# A nanobody on the helical face of an Hpt domain

The binder covered a mostly helical surface of an Hpt domain-containing protein from Eubacteriales, where aromatic and aliphatic side chains lay among charged and polar ones. All structures and outcomes here were computed rather than measured, with the effect of each change inferred from a predicted complex.

Target sequence: MTAKEFYETIGQNYEEVLERLAGSEALVLKFLKKFSTDKTYAALEEAMAEGEAEMIFRQAHTLKGVAANLGLKPLFEHTQVLVEITRHGGTEGIQEAFSKIKADYEEMIRLIDQVE

Starting nanobody, numbered sequentially like the target: EVQLLESGGGLVQPGGSLRLSCAASGRTDSIYSMGWFRQAPGKGREFVATILLEVGIPYYGDSVKGRFTISRDNSKNTAYLQMNSLRAEDTAVYYCAATTHPFAFGRDPEDVDYWGQGTQVTVSS

The two are predicted to dock like this:
């Protein structure tokens, strides 16, 4: 599927992402493919296994920025929840917040693998 | 580590121009964006401009769009901020900022990994 079809499939604004990337469809595709190789989610997963709030905050905040710049709104909203839990060292509810991030991430990877 | 060396500030009349420079040294291969924030007395750091070094895409804060131009020279690991049509409201300390993640575009101060020491810009009537 095209990058435009990808954003239509997830119900998000392709034109906003396109404008953010200088109107370049090639750059939109390039950055979507960079998401598939970005190591931030794996680092968040490792931080979750350790349970240390500061490291979780750092990785979640980075993943939130990735989602924001690529227009991946569900992933952005769910990472923001984890960011706010851990910003000041909290850990209550991090497993539930992470499970939503994981579901979003896995679906985004599956769809992005079909983008050409 | 990365060090950011800033230059180009000073005193200018309203309507005048200044050009800021920020040269990165050290582990510069890890930098994905460079830009500026500014801080007026009693205020937080306001986003001014950033540029994605690989692709050259600039982003501007609303208050400077159309008046400021950011550019880069990757061979010198340097970003430049051309500030035109300066106003009294542009008076601030300008901080060079660098990010080290491919998707950290540098518009949020929480994404900034390295800060310069700041350069005073004063626009006096």
């Amino acid at each position: 599927m095209t990058a435009k079809e990808f954003y239509e499939t997830i119900g998000q604004n392709y034109e906003e992402v396109l404008e953010r990337l200088a109107g370049s469809e090639a750059l939109v595709l390039k950055f979507l493919k960079k998401f598939s190789t970005d190591k931030t989610y794996a680092a968040l997963e490792e931080a979750m296994a350790e349970g240390e709030a500061e490291m979780i905050f750092r990785q979640a905040h980075t993943l939130k920025g990735v989602a924001a710049n690529l227009g991946l709104k569900p992933l952005f909203e769910h990472t923001q929840v984890l960011v706010e839990i851990t910003r000041h060292g909290g850990t209550e509810g991090i497993q539930e917040a992470f499970s939503k991030i994981k579901a979003d991430y896995e679906e985004m990877i599956r769809l992005i693998d079909q983008v050409e | 580590e990365v060090q950011l060396l800033e230059s180009g500030g000073g005193l200018v009349q309203p309507g005048g121009s200044l050009r800021l420079s920020c040269a990165a040294s050290g582990r510069t291969d890890s930098i994905y964006s460079m830009g500026w924030f500014r801080q007026a007395p009693g205020k937080g750091r306001e986003f001014v401009a950033t540029i994605l070094l690989e692709v050259g895409i600039p982003y501007y804060g609303d208050s400077v769009k159309g008046r400021f131009t950011i550019s880069r020279d990757n061979s010198k690991n340097t970003a430049y901020l051309q500030m035109n049509s300066l106003r009294a409201e542009d008076t601030a300390v300008y901080y060079c900022a660098a990010t080290t993640h491919p998707f950290a575009f540098g518009r949020d101060p929480e994404d900034v990994d390295y800060w310069g020491q700041g350069t005073q810009v004063t626009v006096s009537s």

In the starting model, the binder's CDR2 loop met target R20, L21, A22, K30 and K34. Its CDR3 loop covered target F31, F35 and V66 and reached H61 and R87. Each design was made from, and compared with, the best so far, called the baseline.

## 1. F105->G and E110->W

Following these changes, the target was predicted to be bound far worse than by the starting nanobody. Binder F105 had rested against target R20, F31 and N69, while E110 engaged target H61 and R87. Glycine removed a ring and tryptophan replaced a charge with bulk, but the complex could not be modelled reliably enough to show what followed.

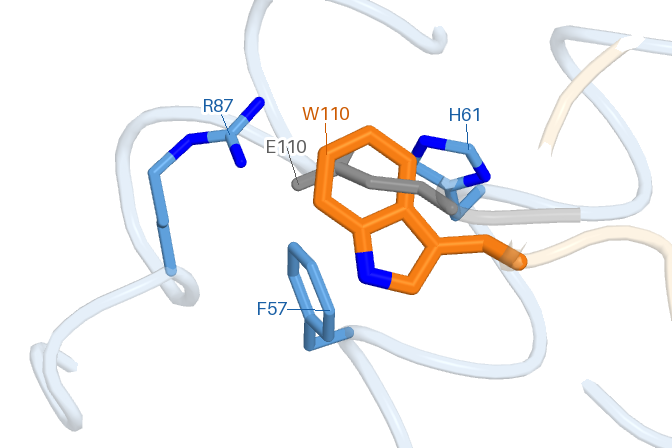
E110->W beside target F57, H61 and R87, with the old side chain gray, the new one orange and target residues blue. Throughout, dashed lines are the polar contacts of just the one model drawn; only those that persist from model to model count as bonds in the text.

## 2. Y59->N and F103->Y

With this pair, the binder was expected to bind far less strongly. Binder Y59 had hydrogen-bonded to the backbone of target R20, and F103 had filled a pocket lined by target F31, K34, F35, D38, V66 and L70. A hydroxyl may be costly to bury there, although no dependable binding geometry emerged.

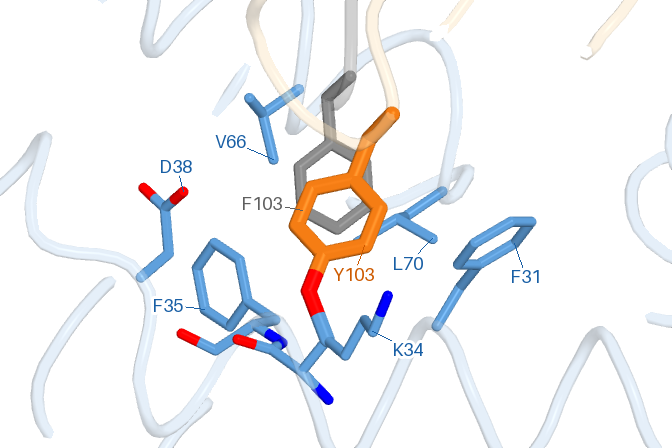
F103->Y among target F31, K34, F35, D38, V66 and L70.

## 3. V55->Y and A104->L

Introduced into the baseline, these changes produced a predicted gain in binding. Valine had only grazed target L27 and K30, whereas tyrosine lay against L27 and F31. Alanine had lacked a steady partner, whereas leucine reached target T62 and G65. The added packing probably outweighed the loss of a salt bridge between binder E54 and target K34. Both changes were carried forward.

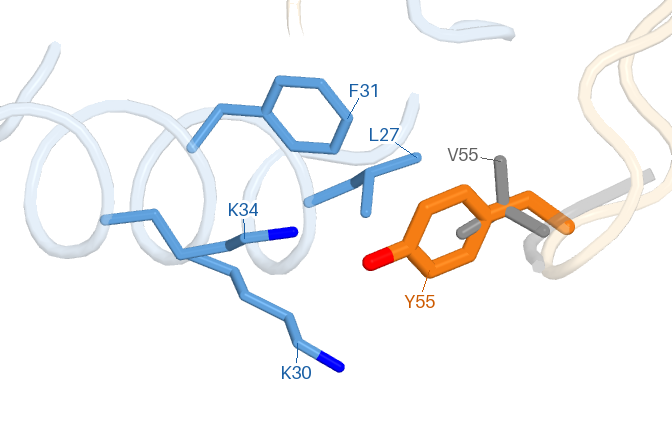
V55->Y beside target L27, K30, F31 and K34.

## 4. L104->F and E110->L

Following these changes, the modelled complex was far less stable. Phenylalanine kept contact with target G65 but lost T62, suggesting that a rigid ring fitted the helix poorly. Binder L110 still touched target H61, but could neither hydrogen-bond to it nor pair with R87.

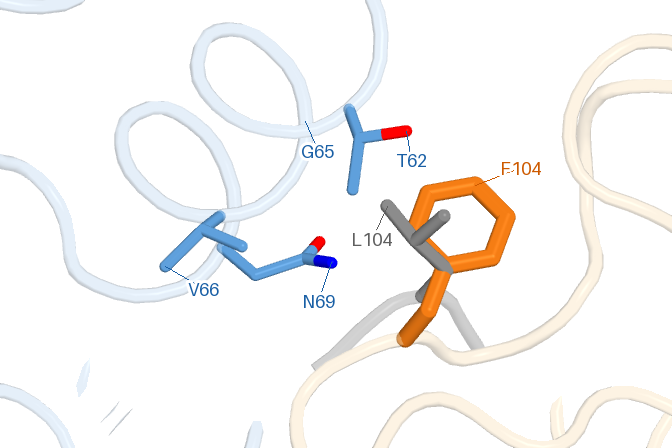
L104->F beside target T62, G65, V66 and N69.

## 5. F105->I and R107->Y

The target was predicted to be bound worse by this design than by the baseline. Isoleucine retained target R20 and N69 but lost L21 and F31, nonpolar partners that the longer ring had reached. Tyrosine removed a positive charge near target R20, but also a hydrogen bond to N69. The salt bridge from binder E54 to target K30 disappeared too.

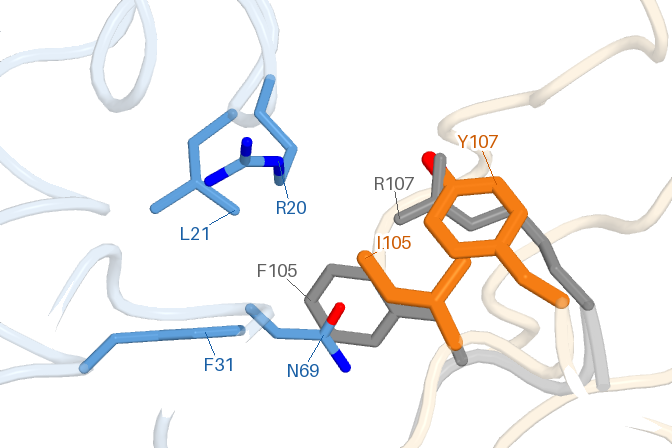
F105->I and R107->Y beside target R20, L21, F31 and N69.

## 6. E54->L and D108->G

So changed, the binder was expected to bind far less strongly. Binder E54 had paired with target K30, and D108 had brushed target H61; neither replacement made steady contact. Elsewhere, binder H101 lost target D38 and T62, and E110 lost target R87, perhaps because a flexible glycine unsettled CDR3.

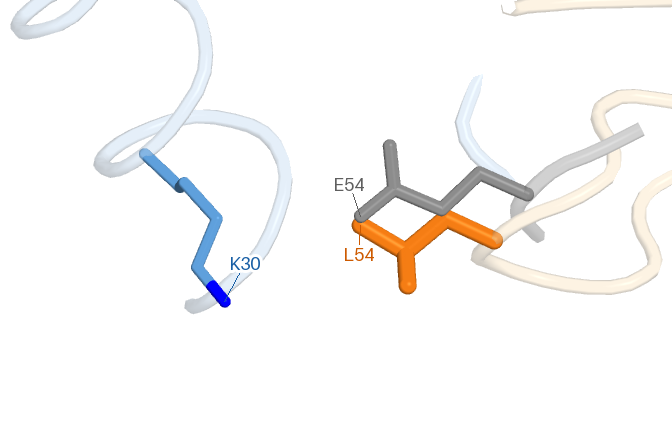
E54->L beside target K30.

## 7. I57->W and E110->L

These changes produced a large predicted loss in binding. Isoleucine had fitted against target L21 and A22, but the bulkier tryptophan kept only A22. Leucine again gave up the polar links to target H61 and R87. Although binder L104 gained target V66, binder H101 and F105 lost target T62 and R20, respectively.

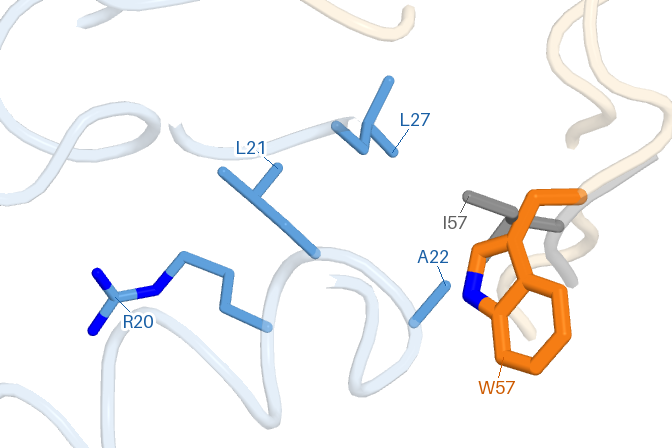
I57->W beside target R20, L21, A22 and L27.

## 8. Y55->Q and D111->S

With these changes, the computed complex was less stable. Glutamine still lay against target L27 and F31, though a polar amide probably suited them less than an aromatic ring. Serine lost the aspartate's hydrogen bond to target H61.

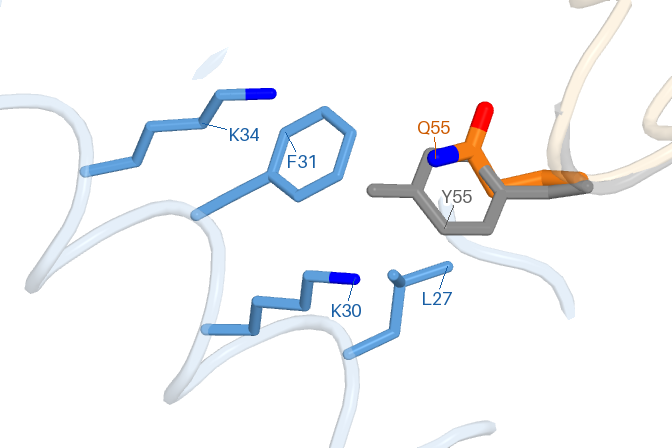
Y55->Q beside target L27, K30, F31 and K34.

## 9. P102->E and F103->L

Following this pair, the target was predicted to be bound better than by the baseline. Proline had scarcely met target F31 and K34, whereas glutamate lay along K34 and formed a salt bridge with it. Leucine kept all the pocket contacts except target L70, and neighbouring binder L104 gained target V66. Charge pairing, an easier fit or both may have helped. The two changes joined Y55 and L104 in the baseline.

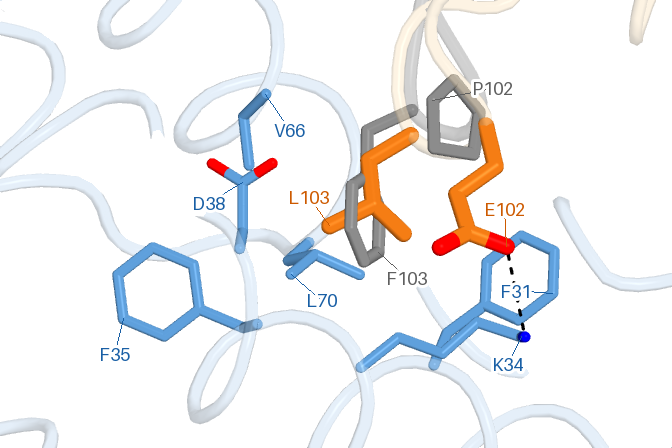
F103->L and P102->E among target F31, K34, F35, D38, V66 and L70.

## 10. H101->N and R107->Q

This binder was expected to bind about as strongly as the baseline. Asparagine preserved the hydrogen bonds to target D38 and T40 while losing T62. Glutamine gave up the bond to target N69 but removed a like charge near R20, effects that may have cancelled. Neither change was kept.

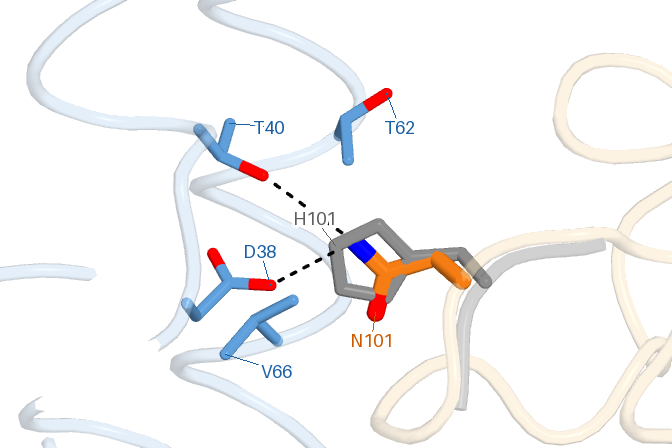
H101->N beside target D38, T40, T62 and V66.

## 11. L103->F and F105->L

Introduced together, these changes produced a large loss in computed binding. The restored binder F103 regained target L70, but L105 lost target L21 and F31, as isoleucine had. Binder E102 also stopped packing against target K34, and L104 against target T62 and V66, suggesting that the loop sat less snugly.

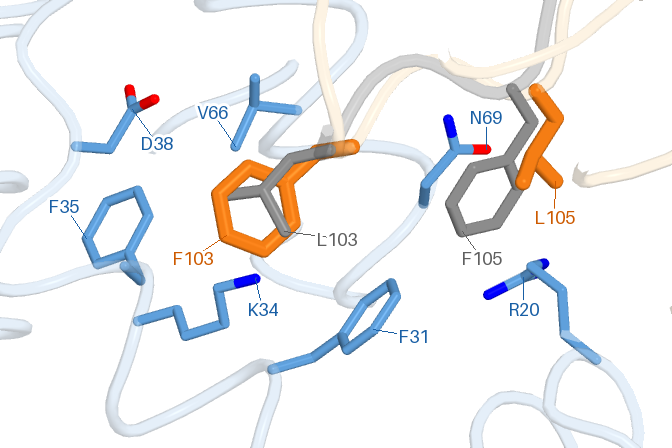
L103->F and F105->L among target R20, F31, K34, F35, D38, V66 and N69.

## 12. Y55->R and L103->M

The resulting complex was predicted to be less stable. Methionine reproduced leucine's contacts. Arginine kept target L27 but lost F31, and set a positive charge beside K30, to which the baseline's tyrosine had hydrogen-bonded. Repulsion plausibly contributed, and binder I57 also slipped from target L21.

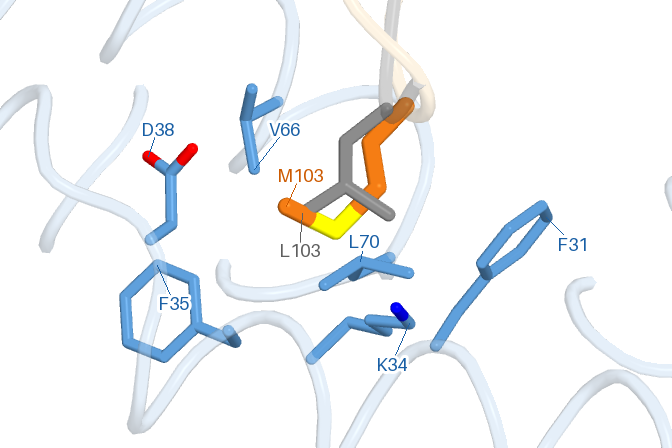
L103->M among target F31, K34, F35, D38, V66 and L70.

## 13. E102->Q and E110->M

Following these changes, the target was predicted to be bound about as well as by the baseline. Glutamine held target K34 through a hydrogen bond instead of a salt bridge. Methionine lost the polar links to target H61 and R87 but lay against F57 and H61. That packing may have offset the losses, which included binder H101's contact with target T62 and binder D111's bond to target H61. The baseline stood.

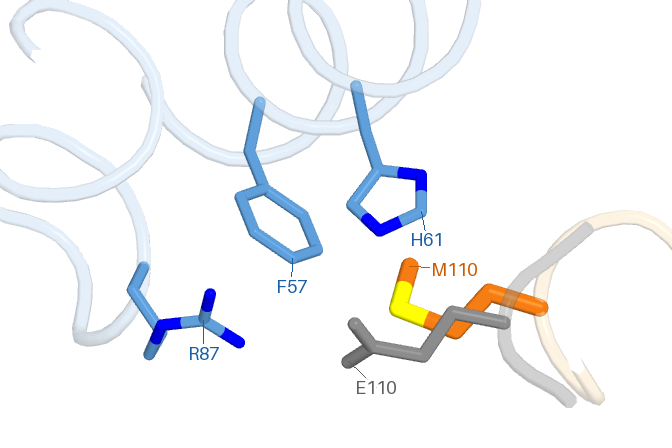
E110->M beside target F57, H61 and R87.

## 14. Y55->W and H101->I

With this pair, the binder was expected to bind less strongly. Tryptophan covered target L27 and F31 without bonding to K30, and isoleucine touched target T62 without bonding to D38 or T40. A new backbone hydrogen bond from binder L104 to target N69 apparently did not compensate.

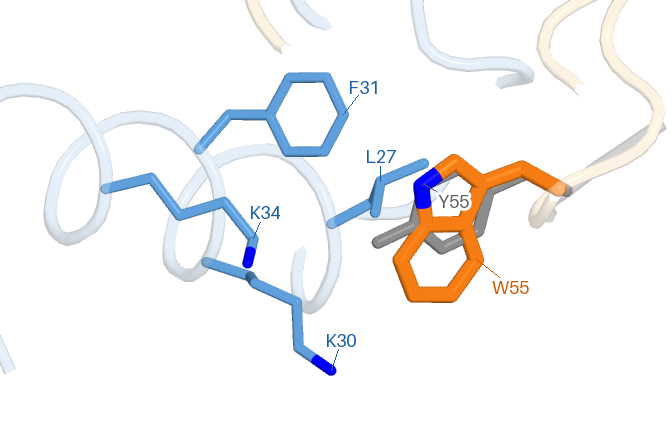
Y55->W beside target L27, K30, F31 and K34.

## 15. I57->L and L104->Y

These changes produced a large loss in predicted binding. Binder L57 retained target L21 and A22. Tyrosine hydrogen-bonded to target T62 and the backbone of H61 and T62, but lost V66, while binder E110 stopped packing against target H61. Shape may have mattered more here than added hydrogen bonds.

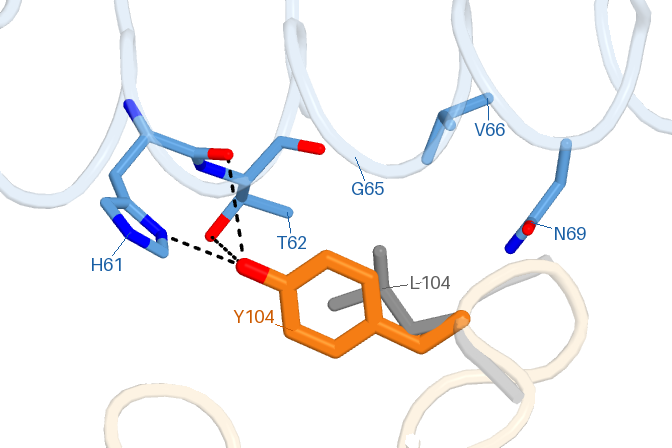
L104->Y beside target H61, T62, G65, V66 and N69.

## 16. I57->F and L103->V

Following these changes, the modelled complex was far less stable. Phenylalanine exchanged target L21 for L27. Valine touched target V66 and L70 but lost F31, K34, F35 and D38, probably being too short to span the pocket. Binder Y55 gained packing against target K30, while F105 lost target R20.

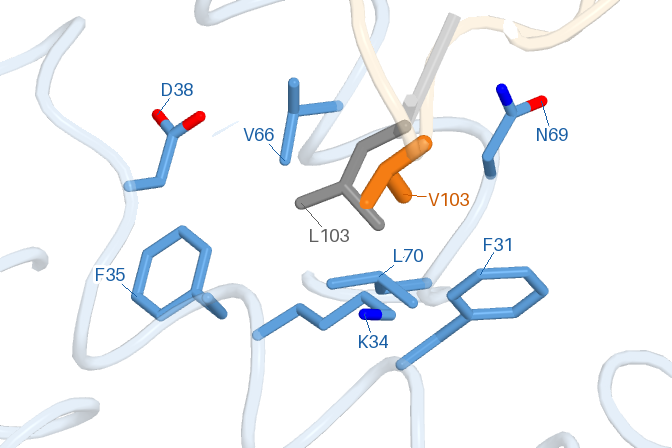
L103->V among target F31, K34, F35, D38, V66, N69 and L70.

## 17. E54->D and R107->G

This design was predicted to bind the target about as well as the baseline did. Neither new residue made steady contact, so the links to target K30 and N69 vanished. Either they contributed little, or relief of repulsion near target R20 balanced their loss. The changes were not retained.

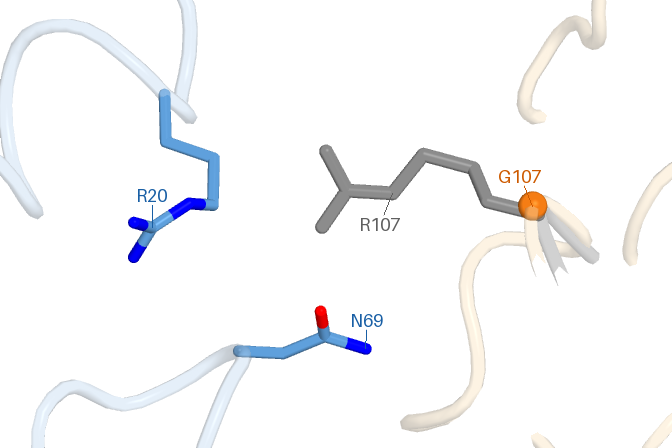
R107->G beside target R20 and N69.

## 18. I57->F and L104->F

With these two rings, the binder was expected to bind far less strongly. Binder F57 left target L21 and A22 for L27, and F104 kept target T62 and G65 but lost V66. Binder Y55 traded its hydrogen bond to target K30 for packing. Either ring may have been too bulky for its site.

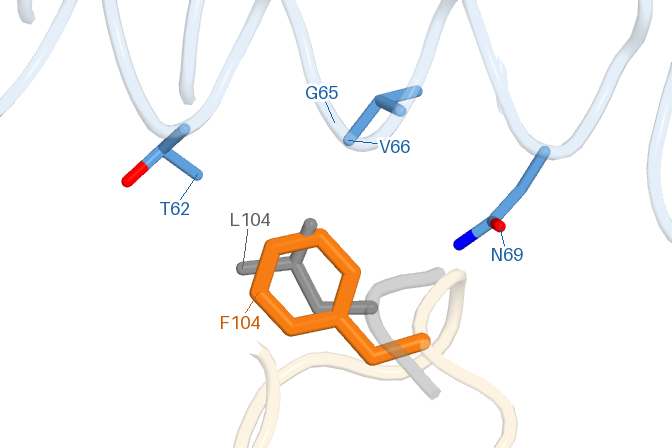
L104->F beside target T62, G65, V66 and N69.

## What the target wants from a binder

Design 9 was the best overall. It carried V55->Y, P102->E, F103->L and A104->L, and was predicted to bind far better than the starting nanobody, with a confidently modelled interface.

Final sequence: EVQLLESGGGLVQPGGSLRLSCAASGRTDSIYSMGWFRQAPGKGREFVATILLEYGIPYYGDSVKGRFTISRDNSKNTAYLQMNSLRAEDTAVYYCAATTHELLFGRDPEDVDYWGQGTQVTVSS

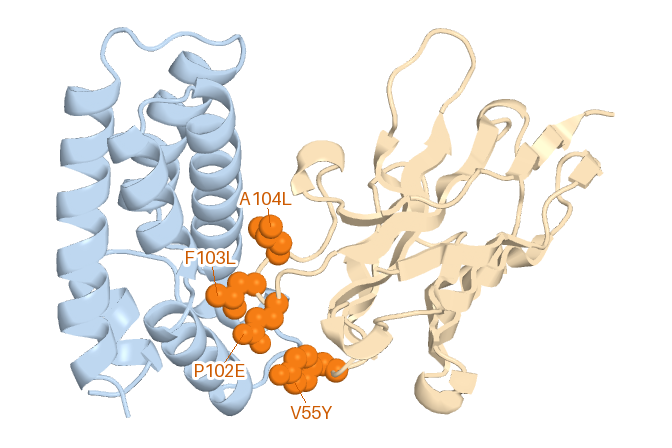
The whole final complex, with the target pale blue, the binder pale orange and side chains that differ from the start as orange spheres.

The predictions favored a closely fitted nonpolar core: binder L103 in the pocket around target F31, F35 and V66, L104 against target T62 and G65, and F105 reaching target L21 and F31. In CDR2, they favored Y55 over target L27 and F31, and I57 against target L21 and A22.

Around this core, they favored a hydrogen-bonding side chain at binder position 101 for target D38 and T40, and glutamate or glutamine at 102 for target K34. Binder position 110 accepted glutamate or methionine, and 107 tolerated glutamine or glycine.

Because changes came in pairs, each preference remains an inference. On that evidence, the predictions favored binders that avoided aromatic rings at 57 and 104, valine or tyrosine at 103, leucine at 110, a positive charge at 55 and loss of the ring at 105.